The target is a Nudix hydrolase domain-containing protein from Sphingobacteriales, possibly just one domain of it: MFLFNVRVYGLLINEQNQILISDEEHQTVQFSKFPGGGLEYGEGLIDALKREFMEECETEIEVLDHIYTTDFFEKSSFNESQIISIYYLVKPLQTLKCHISTSICDFTSDALVKQSFRWIPIQDLTEADVTFLTDKIAIQKLQAAWKKKEA

The starting design is a 94-residue minibinder: SPREEYERLFLELLELSKEFLEEVEEDEKLSDEEKQKVRNKVAQIFEDLSDADPDSEDTVKDVKHRIEVIKKLIKLVAEGEFTLEAFEELMRSR

Structure prediction before any mutation:
Amino acid sequence: MFLFNVRVYGLLINEQNQILISDEEHQTVQFSKFPGGGLEYGEGLIDALKREFMEECETEIEVLDHIYTTDFFEKSSFNESQIISIYYLVKPLQTLKCHISTSICDFTSDALVKQSFRWIPIQDLTEADVTFLTDKIAIQKLQAAWKKKEA
Amino acid sequence: SPREEYERLFLELLELSKEFLEEVEEDEKLSDEEKQKVRNKVAQIFEDLSDADPDSEDTVKDVKHRIEVIKKLIKLVAEGEFTLEAFEELMRSR
Repeated sequence: MFLFNVRVYGLLINEQNQILISDEEHQTVQFSKFPGGGLEYGEGLIDALKREFMEECETEIEVLDHIYTTDFFEKSSFNESQIISIYYLVKPLQTLKCHISTSICDFTSDALVKQSFRWIPIQDLTEADVTFLTDKIAIQKLQAAWKKKEA
Repeated sequence: SPREEYERLFLELLELSKEFLEEVEEDEKLSDEEKQKVRNKVAQIFEDLSDADPDSEDTVKDVKHRIEVIKKLIKLVAEGEFTLEAFEELMRSR
């Protein structure tokens, strides 16, 4: 069986030029990524991204520029599906209601699956701040786009 | 129901993944960088699983397959035959 999974992610940058990172832990398995998730049938990419931010952060967002769509074959590490990942620049329309921390992996729960968010100033953002290859590439694309704006 | 079986298998996959990663951390042949690559790839399984429909029989089959792969990896570590190359090949299989 052959499937495509489309994922949409938000590079959420606030008025202080800080970007939002999601830290997650499944028992001892930890990772950091940009917020987002899977496109569901019947949704457009923008609506899916808005839904994901409301679900994860209880935050309305404005979706801005497209930053990156993966252009290589990415096979799922879970099954035989193919993954397409799409990254947008976004900004918050209200104060985030989710847990925000000043340190990496600062979880407030003993739940099996844990999530915490943190801000990183854009000038301090590196590929080491995220776990997955496509997020690392998205950082490169964001930095190139951000440099043009400052110029 | 598929969802009840998925929930049981998901917990099994988590437990086996934890066991596997603990064995990898104790492996003296792997560099810190290689261990990090293994941790990141195992984390990728769970990120990629988040797209799956927990009510689907196909999801149940896929979780079972991932469980079998992790069991093979645990065996390789226990037998002293684990390498990053073997890991990458097994993760891509099927």

The binder's helix 2 lies across target Arg7, Phe31, Phe132 and Ser77. Helix 1 meets target His26 to Thr28, and helix 3 meets the target loop carrying Phe78 and Asn79. The structures and binding effects described here are plausible, but they are computed rather than measured.

Each mutant makes substitutions in the working design, the best binder so far, and is compared with it.

## Mutant 1

What follows from changing glutamate 15 to asparagine and isoleucine 45 to leucine? On helix 1, Glu15 grazes target Gln27; on helix 2, Ile45 rests against target Ser77.

Result: The mutant is superior by the score and becomes the working design. Asn15 hydrogen-bonds to target Gln27, while Leu45 reaches target Phe78 and makes a backbone hydrogen bond to Ser77. Either substitution could account for the gain.

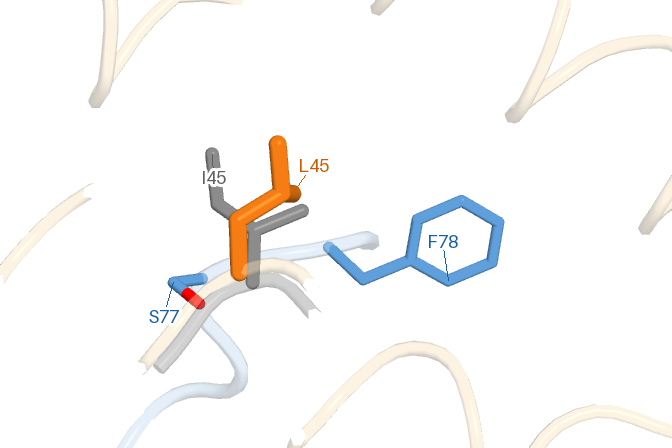
Isoleucine 45 to leucine beside target Ser77 and Phe78, with the old side chain gray, the new one orange and target residues blue. Each close-up shows one of several predicted models, with close polar atoms joined by dashes; the discussion ignores those that don't recur across predictions.

## Mutant 2

How does helix 2 take asparagine 40 to glutamine and alanine 43 to valine? Asn40 touches target Thr131, and Ala43 sits against target Phe31 and Phe132.

Result: The modelled interaction gets much weaker. Val43 adds contact with target Val29, but binder Val42 loses it, and Gln40 only brushes target Thr131. Branched valine may crowd a space that suits alanine.

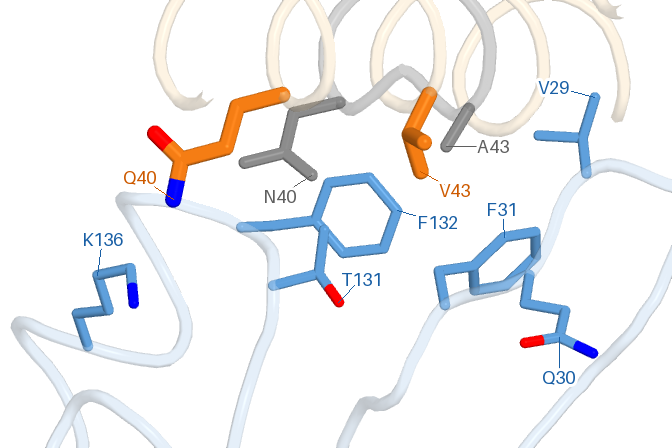
Alanine 43 to valine and asparagine 40 to glutamine, near target Phe31, Thr131 and Phe132.

## Mutant 3

What about phenylalanine 10 to histidine, glutamate 47 to serine, valine 63 to leucine and arginine 66 to phenylalanine? Phe10 has no lasting contact, while Glu47 hydrogen-bonds to target Tyr9 and touches Lys33 and Phe132. On helix 3, Val63 and Arg66 meet target Phe78, the arginine also lying near target Lys75.

Result: This set outperforms in silico, and all four substitutions carry forward. Ser47 lies against target Phe31 and Phe132, Leu63 and Phe66 against target Phe78, and His10 skims target Val113. Nonpolar packing and relief of repulsion from target Lys75 may both contribute.

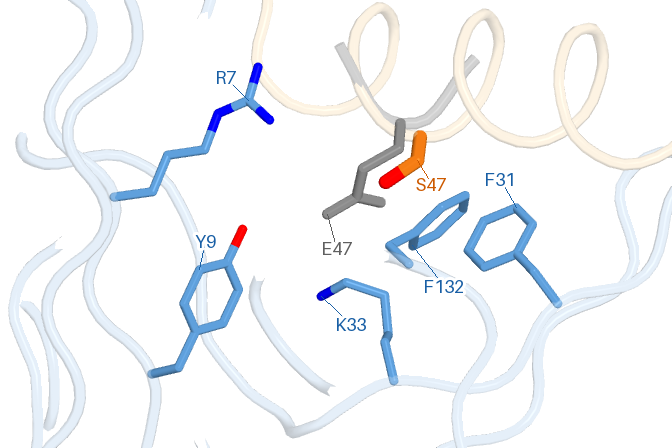
Glutamate 47 to serine among target Tyr9, Phe31, Lys33 and Phe132.

## Mutant 4

What comes of leucine 14 to phenylalanine, aspartate 48 to glutamate, serine 50 to phenylalanine and aspartate 51 to glutamate? Leu14 contacts target His26 and Gln27, and Ser50 grazes that histidine. Both aspartates form salt bridges from helix 2 to target Arg7.

Result: The mutant is far inferior by the score. Phe14 keeps the leucine's partners and Phe50 meets target His26 and Val113, but both salt bridges disappear. The longer glutamates probably misplace their charges.

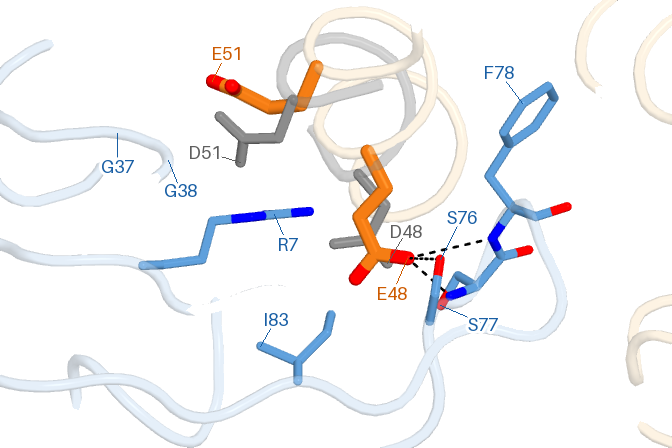
Aspartates 48 and 51 to glutamate, near target Arg7, Ser76 and Ser77.

## Mutant 5

How do aspartate 48 to glutamine and arginine 94 to asparagine fare? Asp48 pairs with target Arg7 and hydrogen-bonds to Ser77. The binder's terminal Arg94 pairs with target Glu80.

Result: The change is expected to hurt greatly. Gln48 still touches target Arg7 and bonds to Ser76, while Asn94 scarcely reaches target Glu80. Neutral amides cannot form salt bridges, which likely explains the loss.

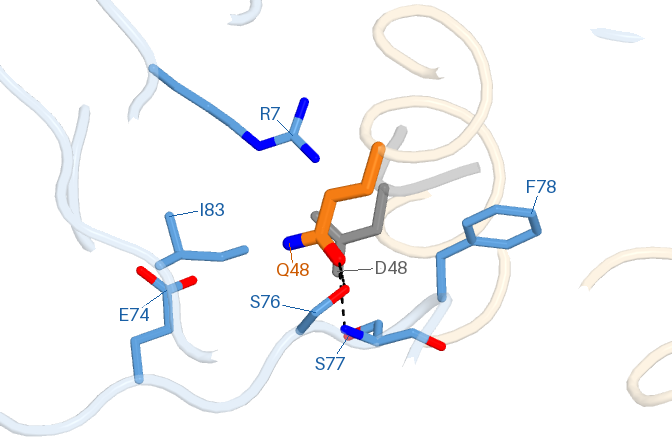
Aspartate 48 to glutamine beside target Arg7, Ser76, Ser77 and Ile83.

## Mutant 6

What happens with lysine 18 to threonine, asparagine 40 to aspartate, threonine 59 to aspartate and leucine 63 to phenylalanine? Lys18 lies along target Gln27 and Thr28, and Asn40 brushes target Thr131 and Phe132. Thr59 and Leu63 flank target Phe78.

Result: The mutant underperforms in silico, despite new hydrogen bonds from Thr18 to target Gln27 and Asp59 to target Asn79. Asp40 stays peripheral. Charged Asp59 or bulky Phe63 may be a poor neighbor for target Phe78.

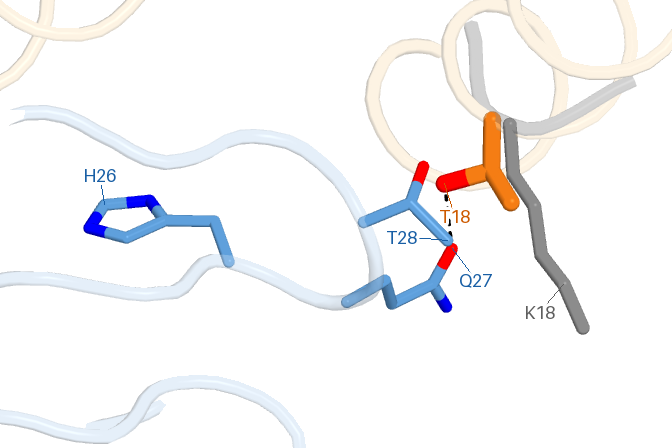
Lysine 18 to threonine beside target His26, Gln27 and Thr28.

## Mutant 7

What is the effect of leucine 45 to valine, leucine 49 to tryptophan, aspartate 51 to glutamate and leucine 63 to tryptophan? These leucines surround target Phe78, and Asp51 pairs with target Arg7.

Result: The modelled interaction weakens sharply. Glu51 forms salt bridges with target Arg7 and Lys33, but Val45 shifts to target Ser77 and neither tryptophan holds a contact. The large rings probably cannot fit around target Phe78.

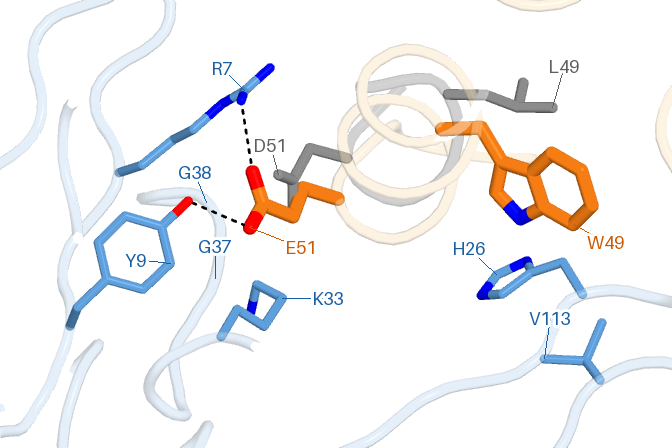
Aspartate 51 to glutamate and leucine 49 to tryptophan, with target Arg7, Tyr9 and Lys33.

## Mutant 8

How does leucine 45 to valine fare alongside aspartate 62 to asparagine? Both original residues touch target Phe78, and Asp62, on helix 3, also meets target Asn79.

Result: The two designs are about level by the score, so the working design stays. Val45 again rests on target Ser77, and Asn62 keeps the aspartate's partners. The charge at position 62 appears dispensable.

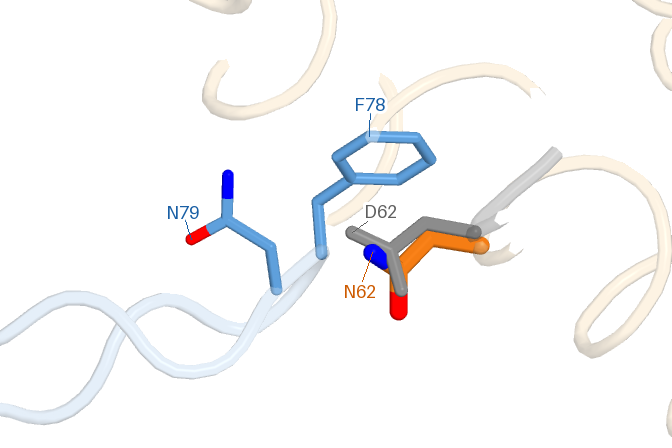
Aspartate 62 to asparagine beside target Phe78 and Asn79.

## Mutant 9

What follows from asparagine 40 to serine, serine 47 to arginine, leucine 49 to phenylalanine and aspartate 51 to glutamine? Asn40 is peripheral, Ser47 touches target Phe31 and Phe132, Leu49 meets target Phe78, and Asp51 pairs with target Arg7.

Result: In silico, the mutant underperforms by a wide margin. Ser40 and Phe49 change few contacts. Arg47 pairs with target Glu74 but approaches target Arg7, with which Gln51 forms a hydrogen bond instead of a salt bridge. A more positive surface probably repels that arginine.

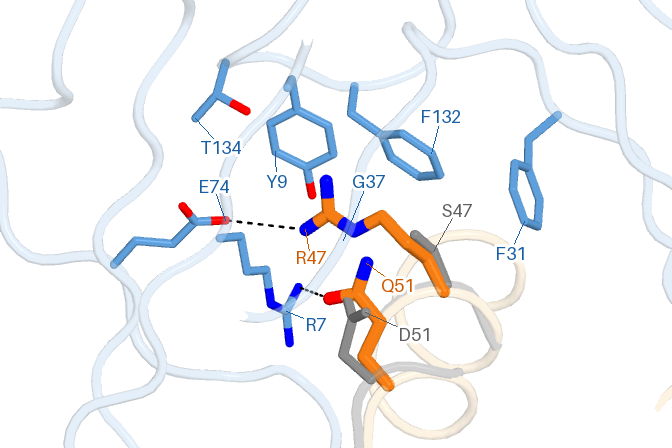
Serine 47 to arginine and aspartate 51 to glutamine, near target Arg7, Glu74 and Phe132.

## Mutant 10

What about leucine 11 to glutamine, phenylalanine 46 to histidine, leucine 49 to alanine and alanine 52 to proline? Leu11 grazes target Leu112, Phe46 covers target His26 and Val29, and Leu49 and the loop residue Ala52 touch target Phe78.

Result: A much weaker modelled interaction follows. Gln11 bonds to target Gln27, His46 loses target His26, and Ala49 and Pro52 still reach target Phe78. Reduced nonpolar surface or backbone strain from proline could be responsible.

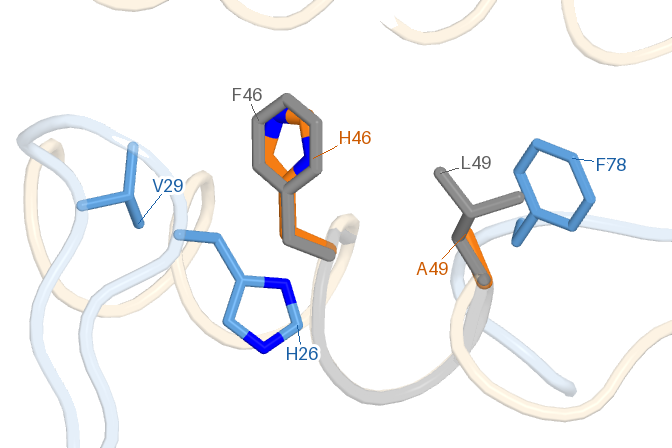
Phenylalanine 46 to histidine and leucine 49 to alanine, with target His26, Val29 and Phe78.

## Mutant 11

What do lysine 41 to arginine and alanine 52 to serine do? Lys41, on helix 2, has no regular target partner, while Ala52 touches target Phe78.

Result: The modelled interaction is essentially unchanged, and neither substitution is kept. Arg41 bonds to the backbone of target Ser77, and Ser52 retains target Phe78. The new bond may merely replace one with water.

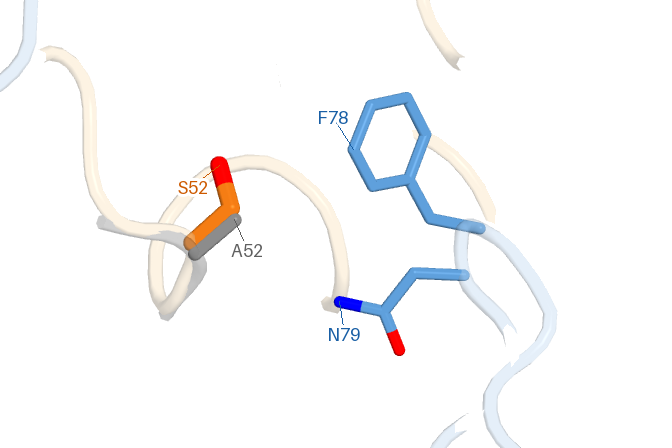
Alanine 52 to serine beside target Phe78 and Asn79.

## Mutant 12

How do leucine 14 to arginine and aspartate 62 to glutamate compare? Leu14, on helix 1, rests on target His26 and Gln27, and Asp62 on target Phe78 and Asn79.

Result: The pair is expected to hurt. Glu62 keeps its partners, but Arg14 loses target His26, and binder Phe46 loses target Val29. Packing around position 14 may loosen, though the glutamate could also contribute.

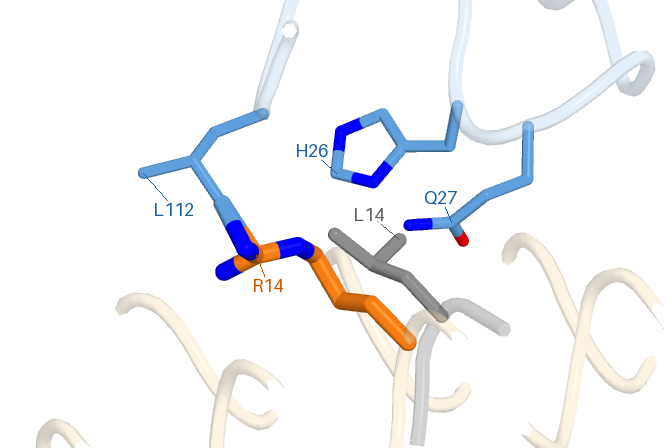
Leucine 14 to arginine near target His26, Gln27 and Leu112.

## Mutant 13

What comes of leucine 14 to phenylalanine, aspartate 48 to threonine, leucine 49 to serine and arginine 94 to aspartate? Their present partners include target His26, Arg7, Phe78 and Glu80, respectively.

Result: By the score, this mutant is far inferior. No reliable bound arrangement emerges, so its contacts are unknown. Removing salt-bridge partners and a nonpolar side chain together plausibly undermines docking.

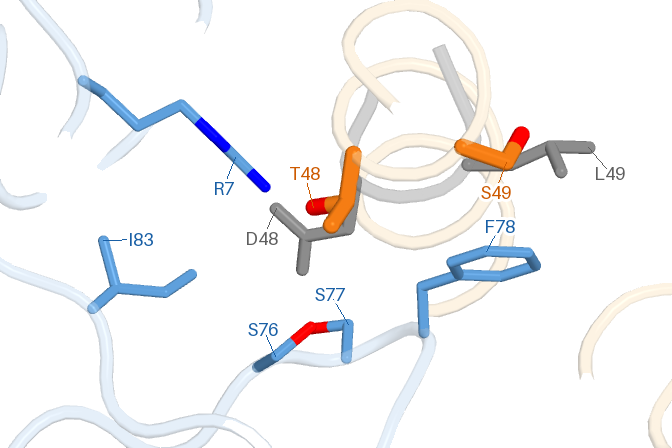
Aspartate 48 to threonine and leucine 49 to serine, with target Arg7, Ser77 and Phe78.

## Mutant 14

What happens with glutamine 44 to tryptophan and aspartate 62 to glutamate? Gln44, on helix 2, contacts target Ser77 and Phe132; Asp62 contacts target Phe78 and Asn79.

Result: The modelled interaction gets weaker. Both new residues keep those partners, and although binder Arg94 loses its packing against target Glu80, the contacts offer no clear explanation.

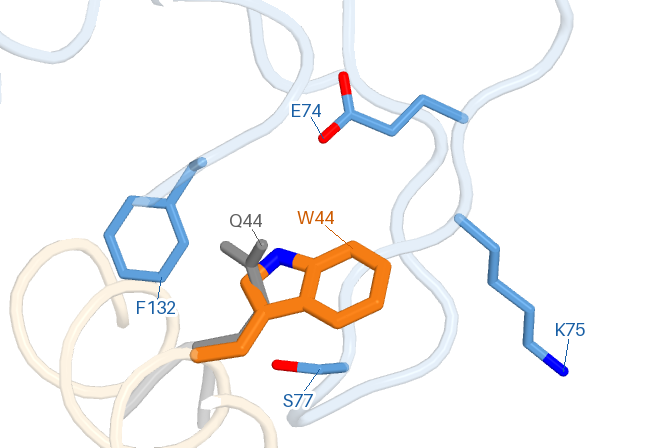
Glutamine 44 to tryptophan near target Ser77 and Phe132.

## Mutant 15

What is the effect of leucine 14 to tyrosine and phenylalanine 66 to leucine? Leu14 sits against target His26 and Gln27, and Phe66 against target Phe78.

Result: Together they are expected to hurt substantially. Tyr14 hydrogen-bonds to target His26 and reaches Val113, while Leu66 still touches target Phe78. Lost ring-to-ring packing or crowding by tyrosine may outweigh the added contacts.

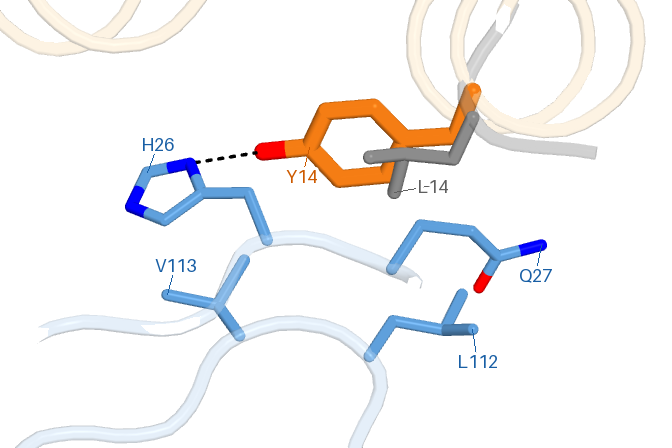
Leucine 14 to tyrosine among target His26, Gln27, Leu112 and Val113.

## Mutant 16

How do leucine 14 to methionine and leucine 63 to lysine fare? Leu14 meets target His26 and Gln27, while Leu63 borders target Phe78.

Result: The mutant underperforms heavily in silico. Met14 trades target Gln27 for Leu112 and Val113, and Lys63 makes no lasting contact. Its charge probably suits the nonpolar cluster poorly, although its effect is not isolated.

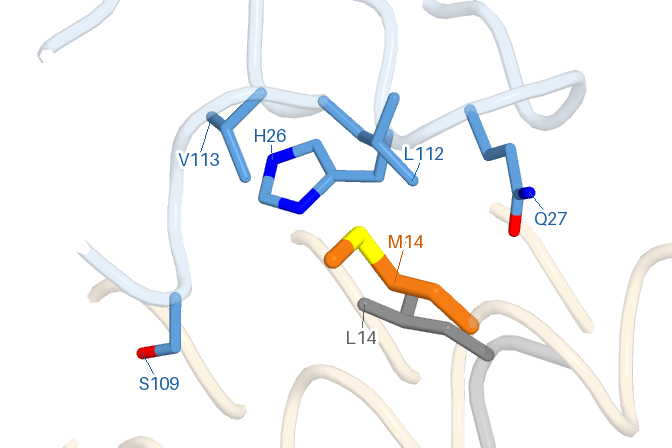
Leucine 14 to methionine among target His26, Gln27, Leu112 and Val113.

## The design and its target

The best design overall is mutant 3, which also carries both substitutions from mutant 1: SPREEYERLHLELLNLSKEFLEEVEEDEKLSDEEKQKVRNKVAQLFSDLSDADPDSEDTVKDLKHFIEVIKKLIKLVAEGEFTLEAFEELMRSR

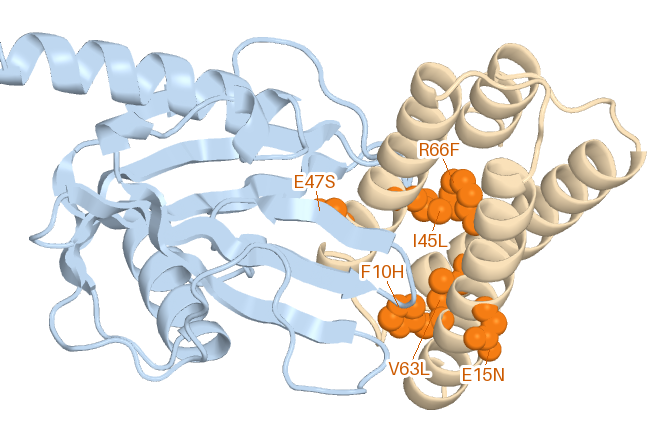
The final complex, with the target pale blue, the binder pale orange and side chains that differ from the start as orange spheres.

The predictions favor a fitted, nonpolar cradle for target Phe78, built from binder Leu45, Leu49, Leu63 and Phe66. They also favor short acidic side chains at binder positions 48 and 51 facing target Arg7, and Arg94 facing target Glu80. Small Ala43 and Ser47 suit target Phe31 and Phe132, while Leu14 and Phe46 cover target His26 and Asn15 bonds to target Gln27.

Because substitutions always come in groups, these preferences are inferences. Binder positions 41, 45, 52 and 62 appear to tolerate some conservative changes. The predictions disfavor mutants that replace Asp48 or Leu14, bring positive charge toward target Arg7, or put tryptophan or lysine into the cradle, even when new contacts appear elsewhere.